Substitutions in an antibody Fv against a DUF4351 protein

The target is a DUF4351 domain-containing protein from Actinomycetes.

Target sequence, whose residues carry no prefix below: MNADVLKNFEPQSNFAKTHLSKGRVAGEADALLRVLAARRIVVPDDVRGRIEGCEDLEQLGRWIDRAATAESMDDLFV

Starting Fv, with heavy (H:) and light (L:) chains each numbered sequentially: VH: EVQLLESGGGLVQPGGSLRLSCAASGFTFSKKSMSWVRQAPGKGLEWVSAILRRGSYTYYADSVKGRFTISRDNSKNTLYLQMNSLRAEDTAVYYCAKELESYSAMDFWGQGTLVTVSS VL: DIQMTQSPSSLSASVGDRVTITCRASQSIRNYLNWYQQKPGKAPKLLIYAASKLESGVPSRFSGSGSGTDFTLTISSLQPEDFATYYCQQFRLYPITFGQGTKVEIK

Folding the sequences together gives this model.
């Protein structure tokens, strides 16, 4: 596969890459909070801050997976 | 020092509406979840509603769902409770409360404002 | 919803007595339980959070214990200023729920 073709699928500037990353992180944090709300789990403010401040997409994904079956807040942090 | 001052209580007829306000100071309001808790005369505490720090998530007791709306204005450090379709059983002192950073404990409470729903 | 049941509903005790109030949850709330004190005509005051953690400024004669469904608030040596109603409150799931209260009267 040609390196020029790969450039066509990626953001063309550091500004654009940074904003796409921030959008994905914010979207995954919001998805996690939505799952917790749907399950009626109480989320204390310090835990909420930890979720909203997380910039690690893999960590957010792991938390989302755990939230699907969590019975309480502690189940996110096994 | 943390201060929470409720206002807007009063006498209202069944089916009426009332809007409660809670003016907050002495802490970073925009970083704290807030609750309304009520207490009917001579009765125990009943949680009414909570709103999370950014305002995107709200929760209600079943007894008020569809009739009451919690909201906040972080630029004014103010929490609100819009109460519609009021009933006699809504008669109570209404407290606003600030949640502790951890464990969602209500570590500061206002003085309360009385709502009386009577014909 | 998680129901919280306190026992007893009221009690009378003498200054210096050890007082025990219990709270039972209808399902496990792990340690997601808070205790409040309310004196007549006043707003409630947080005493204990997370089942056993003492809030700042609360006298050490107050202690909390328990986990799961059964919890206890203990006053090791009752003082005249401890005349009040005490409430437990769970914070595992919405809706937030309180126990019905325990009124402590000084003889």
């Amino acid at each position: 596969m040609n390196a020029d073709v790969l450039k066509n699928f990626e953001p063309q500037s550091n500004f654009a890459k940074t904003h796409l990353s921030k959008g994905r992180v914010a979207g995954e944090a919001d998805a996690l909070l939505r799952v917790l709300a749907a399950r009626r789990i109480v989320v204390p403010d310090d835990v909420r801050g930890r979720i909203e401040g997380c910039e690690d997409l893999e960590q957010l994904g792991r938390w989302i997976d755990r939230a699907a079956t969590a019975e309480s807040m502690d189940d996110l942090f096994v | 020092e943390v201060q929470l001052l409720e206002s807007g209580g009063g006498l209202v007829q069944p089916g009426g509406s009332l809007r409660l306000s809670c003016a907050a100071s002495g802490f970073t309001f925009s970083k704290k979840s807030m609750s309304w808790v009520r207490q009917a005369p001579g009765k125990g505490l009943e949680w009414v509603s909570a709103i999370l720090r950014r305002g995107s998530y709200t929760y209600y007791a079943d007894s008020v769902k569809g009739r009451f709306t919690i909201s906040r204005d972080n630029s004014k450090n103010t929490l609100y409770l819009q109460m519609n379709s009021l009933r006699a059983e809504d008669t109570a002192v209404y407290y606003c409360a600030k949640e502790l950073e951890s464990y969602s404990a209500m570590d500061f409470w206002g003085q309360g404002t009385l709502v009386t729903v009577s014909s | 919803d998680i129901q919280m049941t306190q026992s007893p509903s009221s009690l009378s005790a003498s200054v210096g007595d050890r007082v025990t109030i219990t709270c039972r949850a209808s399902q496990s709330i792990r340690n997601y339980l808070n205790w409040y004190q309310q004196k007549p005509g006043k707003a409630p005051k947080l005493l204990i959070y997370a089942a056993s953690k003492l809030e700042s400024g609360v006298p050490s004669r107050f202690s909390g214990s328990g986990s799961g469904t059964d919890f206890t608030l203990t006053i090791s040596s009752l003082q005249p200023e401890d005349f009040a109603t005490y409430y437990c409150q769970q914070f595992r799931l919405y809706p937030i729920t309180f126990g019905q209260g325990t009124k402590v009267e000084i003889k």

Every structure and change in binding described here is a computational prediction, not an experimental observation.

What happens when the starting design takes H:S104→A, L:Y32→H and L:Y94→R? H:S104 grazes target V42 to P44, while L:Y32 rests against S72 and hydrogen bonds to D74. L:Y94 lies along R40, I41 and V42, its backbone hydrogen bonded to R40.

Prediction: The mutant ranks far lower, and the start remains the working design. No reliable bound arrangement emerges. An arginine beside target R40 may be repelled, but the effects of the substitutions cannot be separated.

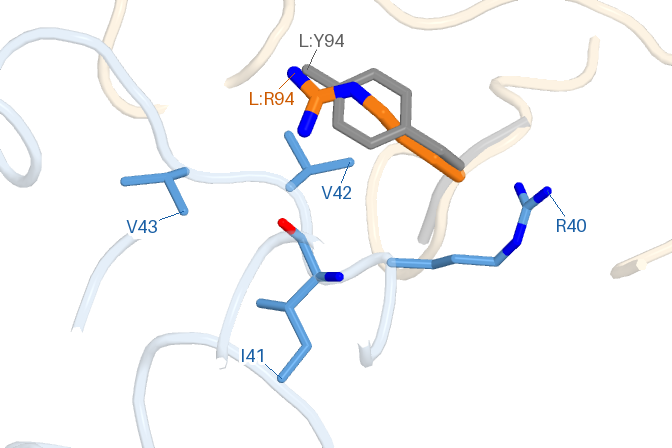
L:Y94→R overlaid on the earlier design's pose near target R40 to V43, with the old side chain gray, the new one orange and target residues blue. Each close-up shows one of several predicted models, with close polar atoms joined by dashes; the description keeps to bonds found in a majority of the models.

How do H:S33→G, H:E101→I, H:S104→D and L:Y94→H fare together? H:S33 hydrogen bonds to target D45, and the H:E101 backbone pairs with that of D45 and D46. H:S104 skims V42 to P44, and L:Y94 covers R40 to V42.

Prediction: By the score, this combination is far inferior. Its placement on the target is uncertain. Glycine removes a hydroxyl beside D45, and aspartate brings negative charge toward an acidic stretch, so either could contribute.

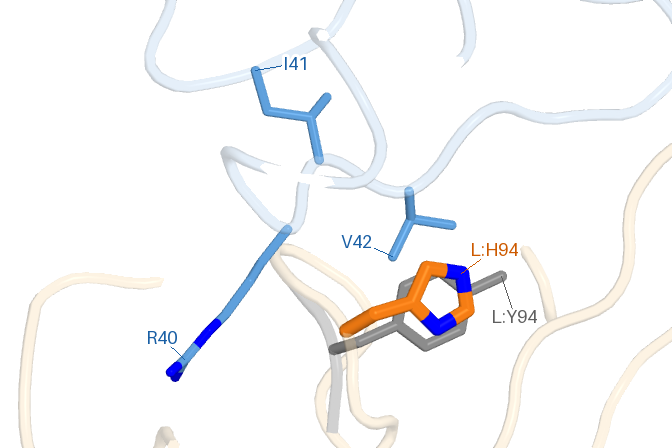
L:Y94→H beside target R40, I41 and V42.

What of H:R54→N, H:Y103→F and L:L93→A? H:R54 forms a salt bridge with target E52, H:Y103 brushes P44, and L:L93 sits against I41.

Prediction: The mutant ranks far below the working design. There is no dependable model of its contacts, but asparagine cannot supply a positive partner for E52, and alanine offers I41 much less nonpolar surface. Both are plausible costs.

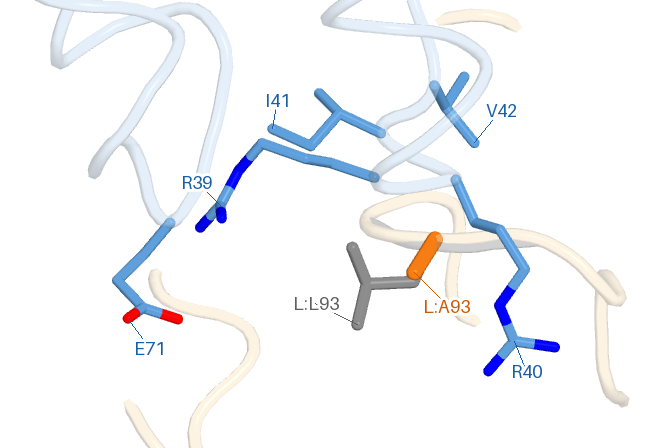
L:L93→A with target R39 to V42 and E71.

How does the third light-chain loop respond to L:R92→T, L:Y94→Q and L:I96→Y? L:R92 contacts target E71 and S72 and shares a backbone hydrogen bond with V42. L:Y94 spans R40 to V42, and L:I96 just reaches V42.

Prediction: The result is far inferior by the score. The complex cannot be modelled with confidence. Backbone hydrogen bonds need no particular side chain in principle, but these substitutions may disturb the packing that holds the loop in position to make them.

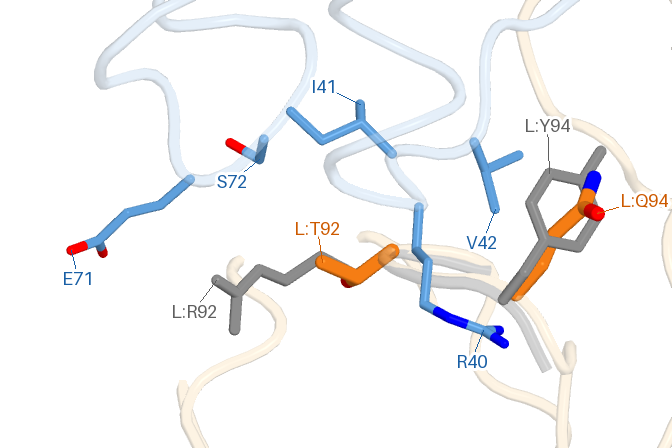
L:R92→T and L:Y94→Q overlaid on the earlier design's pose, with target R40 to V42, E71 and S72.

What does H:S102→T do alone? The serine hydrogen bonds to target D46.

Prediction: The mutant ranks about level, and the working design keeps serine. Threonine leans against D46 without the hydrogen bond, and elsewhere H:Y57 loses its bond to the R34 backbone. Packing from the extra methyl group may compensate, or these bonds may simply contribute little.

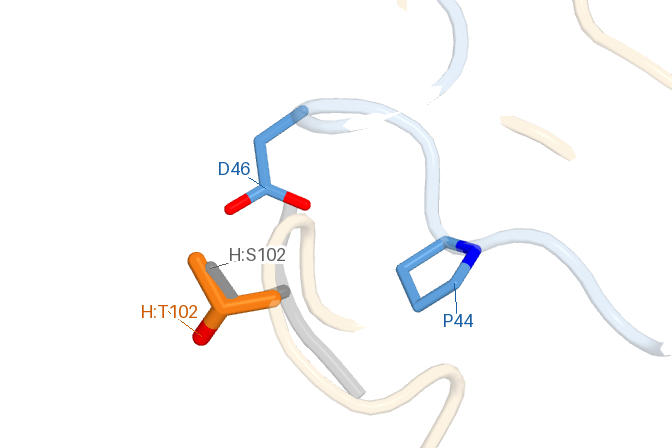
H:S102→T next to target P44 and D46.

Where does a mutant with H:R54→K, H:Y57→A, L:R30→H and L:Y94→M stand? H:R54 pairs with target E52. H:Y57 lies on L33, R34 and A37 and hydrogen bonds to D30 and the R34 backbone. L:R30 engages S72 and D75, and L:Y94 rests on R40 to V42.

Prediction: It ranks far lower. With no trustworthy structure, the cause is open, though stripping away two aromatic rings and trading a salt-bridging arginine for a mostly neutral histidine could weaken several patches at once.

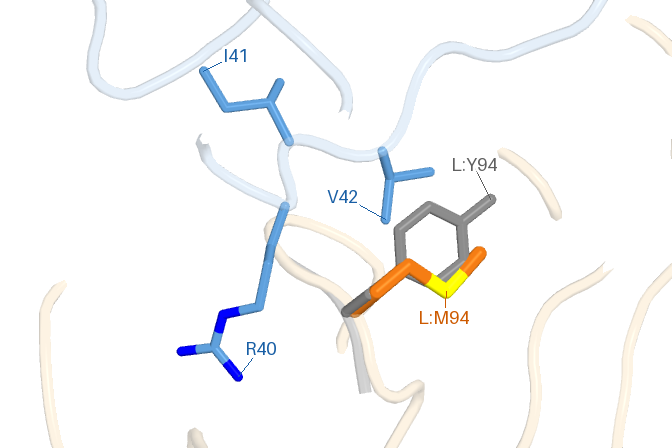
L:Y94→M alongside target R40, I41 and V42.

What follows from H:S102→Q, L:Y32→H and L:Y94→F? H:S102 hydrogen bonds to target D46, L:Y32 contacts S72 and D74, and L:Y94 lies across R40, I41 and V42.

Prediction: This set is far inferior by the score. H:Q102 touches D46 without a hydrogen bond. L:H32 still bonds to D74 but loses the tyrosine's packing and its bond to the target backbone. L:F94 keeps the backbone bonds to R40 yet no longer rests on I41. These separate losses may add up.

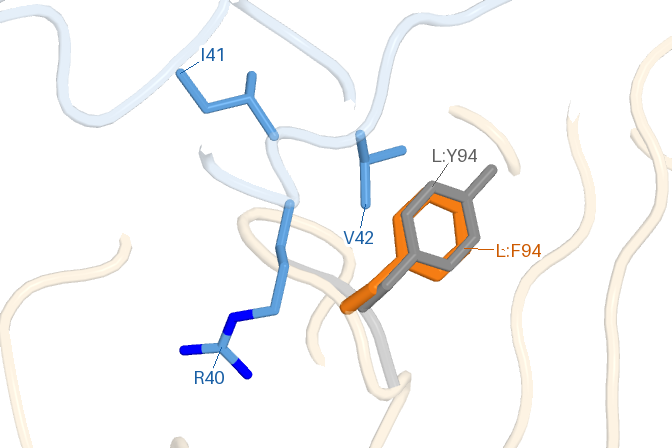
L:Y94→F with target R40, I41 and V42.

And L:Y32→H by itself? The tyrosine lies against target S72 and D74, hydrogen bonding to both the side chain and the backbone of D74.

Prediction: The mutant ranks lower, so tyrosine stays. Histidine retains only the bond to the D74 side chain, probably because its smaller ring lacks the same reach. The drop is milder than the previous one, suggesting that H:S102→Q, L:Y94→F or both add a cost there.

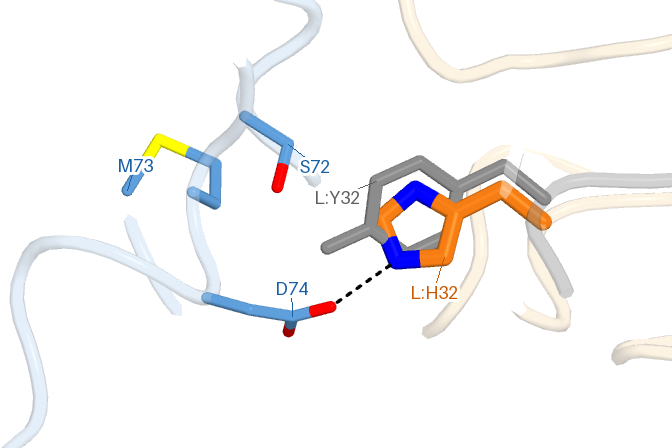
L:Y32→H near target S72, M73 and D74.

What is the effect of H:Y103→F on its own? This tyrosine makes only glancing contact with target P44.

Prediction: The score is essentially unchanged, and the substitution is not adopted. Phenylalanine meets P44 just as lightly, so the hydroxyl seems dispensable. The earlier fall with H:R54→N and L:L93→A therefore probably comes from one or both of those substitutions.

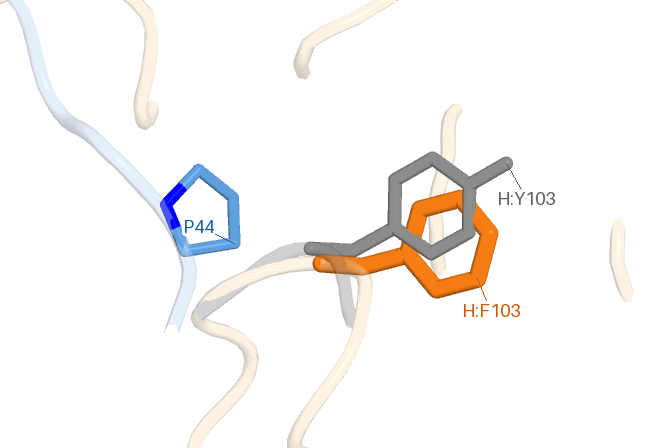
H:Y103→F beside target P44.

How do H:E101→R, L:R30→Y and L:R92→F compare with the working design? H:E101 makes backbone hydrogen bonds with target D45 and D46. L:R30 bonds to S72 and forms a salt bridge with D75, while L:R92 contacts V42, E71 and S72.

Prediction: Together they rank far lower. No convincing binding mode is found. Replacing both light-chain arginines with aromatics removes positive charge facing the acidic region from E71 to D75, a likely penalty, although H:R101 may share the blame.

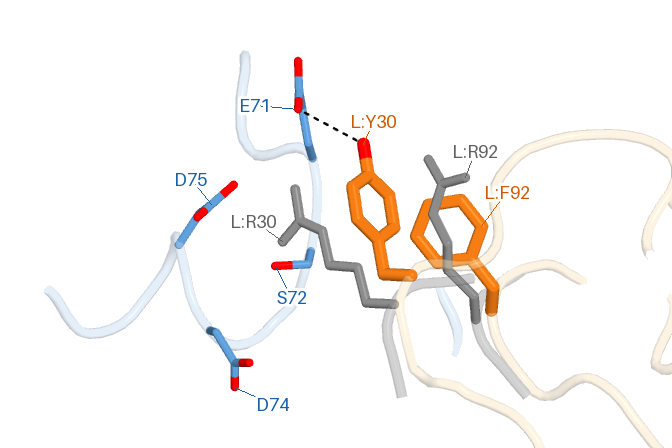
L:R92→F and L:R30→Y with target E71, S72, D74 and D75.

What comes of H:S33→H, H:L52→Y and L:Y94→L? H:S33 hydrogen bonds to target D45, H:L52 sits against R48, and L:Y94 runs along R40 to V42.

Prediction: By the score, the mutant is greatly inferior. Its contacts cannot be assigned reliably. The larger heavy-chain residues may crowd the helix bearing D45 and R48, and leucine may be a poor stand-in for the flat tyrosine ring.

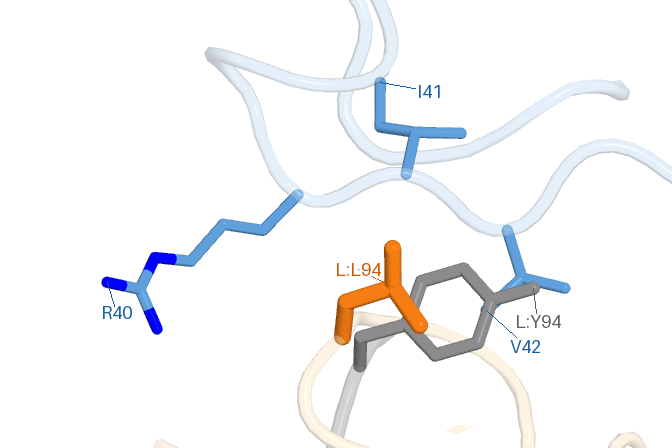
L:Y94→L next to target R40, I41 and V42.

What if the only substitution is H:L52→I? The leucine rests against target R48.

Prediction: The mutant ranks higher and becomes the working design. Isoleucine also rests against R48, so the contacts do not explain the gain. Branching closer to the backbone might fit the nonpolar part of the arginine better, or steady the loop.

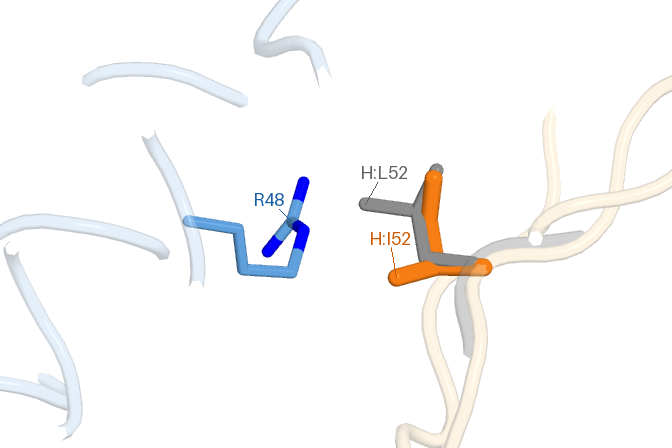
H:L52→I beside target R48.

With H:I52 in place, how do H:K32→H, H:Y57→F, L:N31→K and L:R92→K fare? H:K32 grazes target D45, and H:Y57 now lies on L33 and A37 while bonding to the R34 backbone. L:N31 has no lasting target contact. L:R92 touches E71 and S72 and bonds to the backbones of V42 and E71.

Prediction: The mutant is superior by the score, and all four substitutions carry forward. H:F57 covers L33, R34 and A37 without a hydrogen bond. L:K92 keeps its packing and the V42 bond but gives up the E71 bond. H:H32 still only grazes D45, and L:K31 finds no steady partner. Phenylalanine may suit the largely nonpolar helix face, and added light-chain positive charge may suit the acidic target, but no one substitution can be credited.

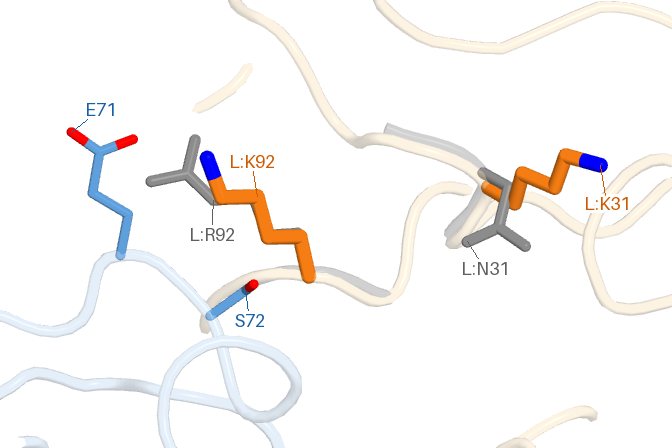
L:R92→K and L:N31→K with target E71 and S72.

What do H:F57→V, L:R30→N and the reversion L:K92→R bring? H:F57 covers target L33, R34 and A37, L:R30 engages S72 and D75, and L:K92 contacts V42, E71 and S72.

Prediction: This mutant ranks far lower and is set aside. H:V57 has no steady target contact, and neighbouring H:Y59 leaves A37. L:N30 hydrogen bonds to D74 in place of the arginine's contacts. L:R92 regains the E71 backbone bond but loses S72, and H:R54 gains a salt bridge with E52. Since earlier working designs carry L:R92, the lost ring and the lost charge are the likelier causes.

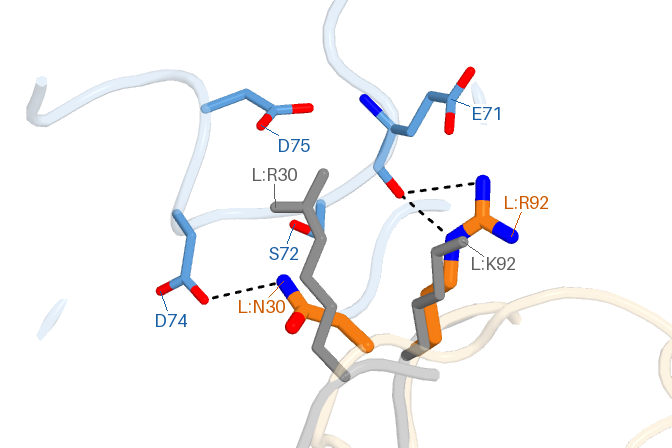
L:K92→R and L:R30→N near target E71, S72, D74 and D75.

Where do H:E99→H, L:Y32→H and L:F91→I lead? H:E99 sits close to target D45, which is also negative. L:Y32 here lies against S72 and M73 and hydrogen bonds to D74, and L:F91 lightly meets V42.

Prediction: The combination ranks higher and becomes the working design. H:H99 brushes D45, L:I91 settles against V42, and H:R53 gains packing against D45. L:H32 keeps just a hydrogen bond to D74. Because L:Y32→H alone ranks lower in the starting background, the gain probably comes from relieving charge repulsion at D45, from a closer fit at V42, or from both.

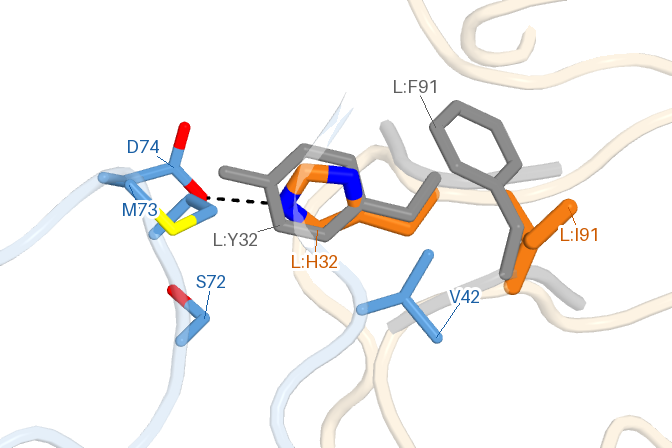
L:Y32→H and L:F91→I with target V42 and S72 to D74.

How does this design respond to H:H99→N, H:S104→V and L:L93→D? H:H99 just reaches target D45, H:S104 skims V42 to P44, and L:L93 sits against I41.

Prediction: The mutant is far inferior by the score and is not kept. H:N99 remains in slight contact with D45, and H:V104 presses against V42 and P44, but L:D93 only grazes I41 and its surroundings. H:R53 loses its hold on D45, and H:S102 its hydrogen bond to D46. A carboxylate probably fits poorly between nonpolar I41 and acidic E71, and valine may shift the heavy-chain loop.

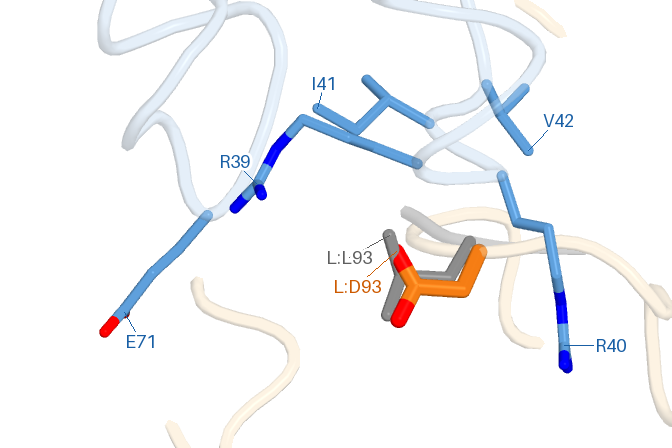
L:L93→D among target R39 to V42 and E71.

What about H:S102→W, L:R30→Y, L:H32→N and L:L93→W? H:S102 hydrogen bonds to target D46. L:R30 now forms salt bridges with E71, D74 and D75 and bonds to S72. L:H32 bonds to D74, and L:L93 touches I41.

Prediction: The mutant ranks far lower, leaving the working design unchanged. H:W102 lies on D46, L:Y30 on S72 and D74, and L:W93 on R39 and I41, while L:N32 hardly reaches S72. Elsewhere, H:E101 gains packing with D46 and L:K92 a bond to the E71 backbone, but H:Y59 leaves A37. The new aromatic packing apparently cannot make up for the lost salt bridges and hydrogen bonds.

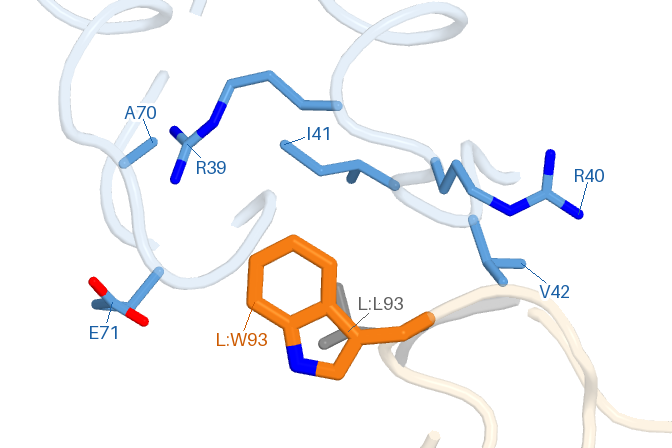
L:L93→W with target R39 to V42, A70 and E71.

The best design overall carries H:K32→H, H:L52→I, H:Y57→F, H:E99→H, L:N31→K, L:Y32→H, L:F91→I and L:R92→K. It ranks far higher than the start, and its interface is predicted with confidence.

Its sequence: VH: EVQLLESGGGLVQPGGSLRLSCAASGFTFSKHSMSWVRQAPGKGLEWVSAIIRRGSFTYYADSVKGRFTISRDNSKNTLYLQMNSLRAEDTAVYYCAKHLESYSAMDFWGQGTLVTVSS VL: DIQMTQSPSSLSASVGDRVTITCRASQSIRKHLNWYQQKPGKAPKLLIYAASKLESGVPSRFSGSGSGTDFTLTISSLQPEDFATYYCQQIKLYPITFGQGTKVEIK

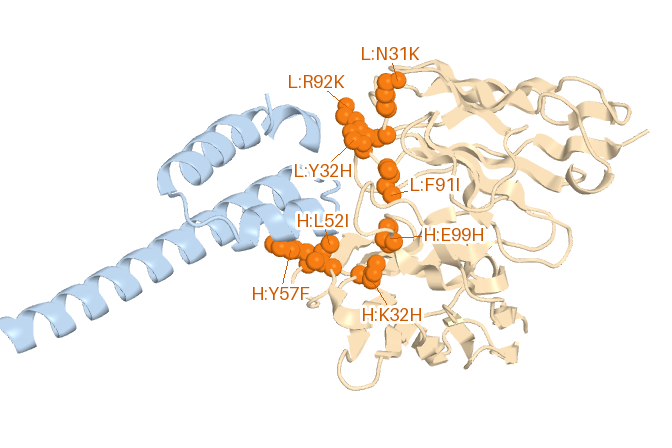
The whole final complex, with the target pale blue, the binder pale orange and side chains that differ from the start shown as orange spheres.

Against this target, the predictions favor positive charge and hydrogen-bonding groups facing the acidic surfaces. L:R30 meets E71, D74 and D75, with L:K92 nearby, while H:R53 and H:R54 meet E52. Small hydroxyl side chains at H:S33 and H:S102 suit D45 and D46, and a non-acidic residue such as H:H99 appears preferable near D45. Beside D74, L:H32 is tolerated, although the only isolated comparison favors tyrosine.

They also favor close nonpolar packing. L:I91, L:L93 and L:Y94 cover the target's R40 to V42 loop, held by backbone hydrogen bonds from L:K92 and L:Y94. The aromatic H:F57 lies on L33, R34 and A37, with H:Y59 also on A37, and H:I52 outranks leucine against R48.

The predictions argue against removing the charge of L:R30, shrinking H:F57, or replacing L:L93 or L:Y94. Every mutant that does so ranks far lower, though always with other substitutions present, so these warnings rest on recurring patterns and not on isolated effects.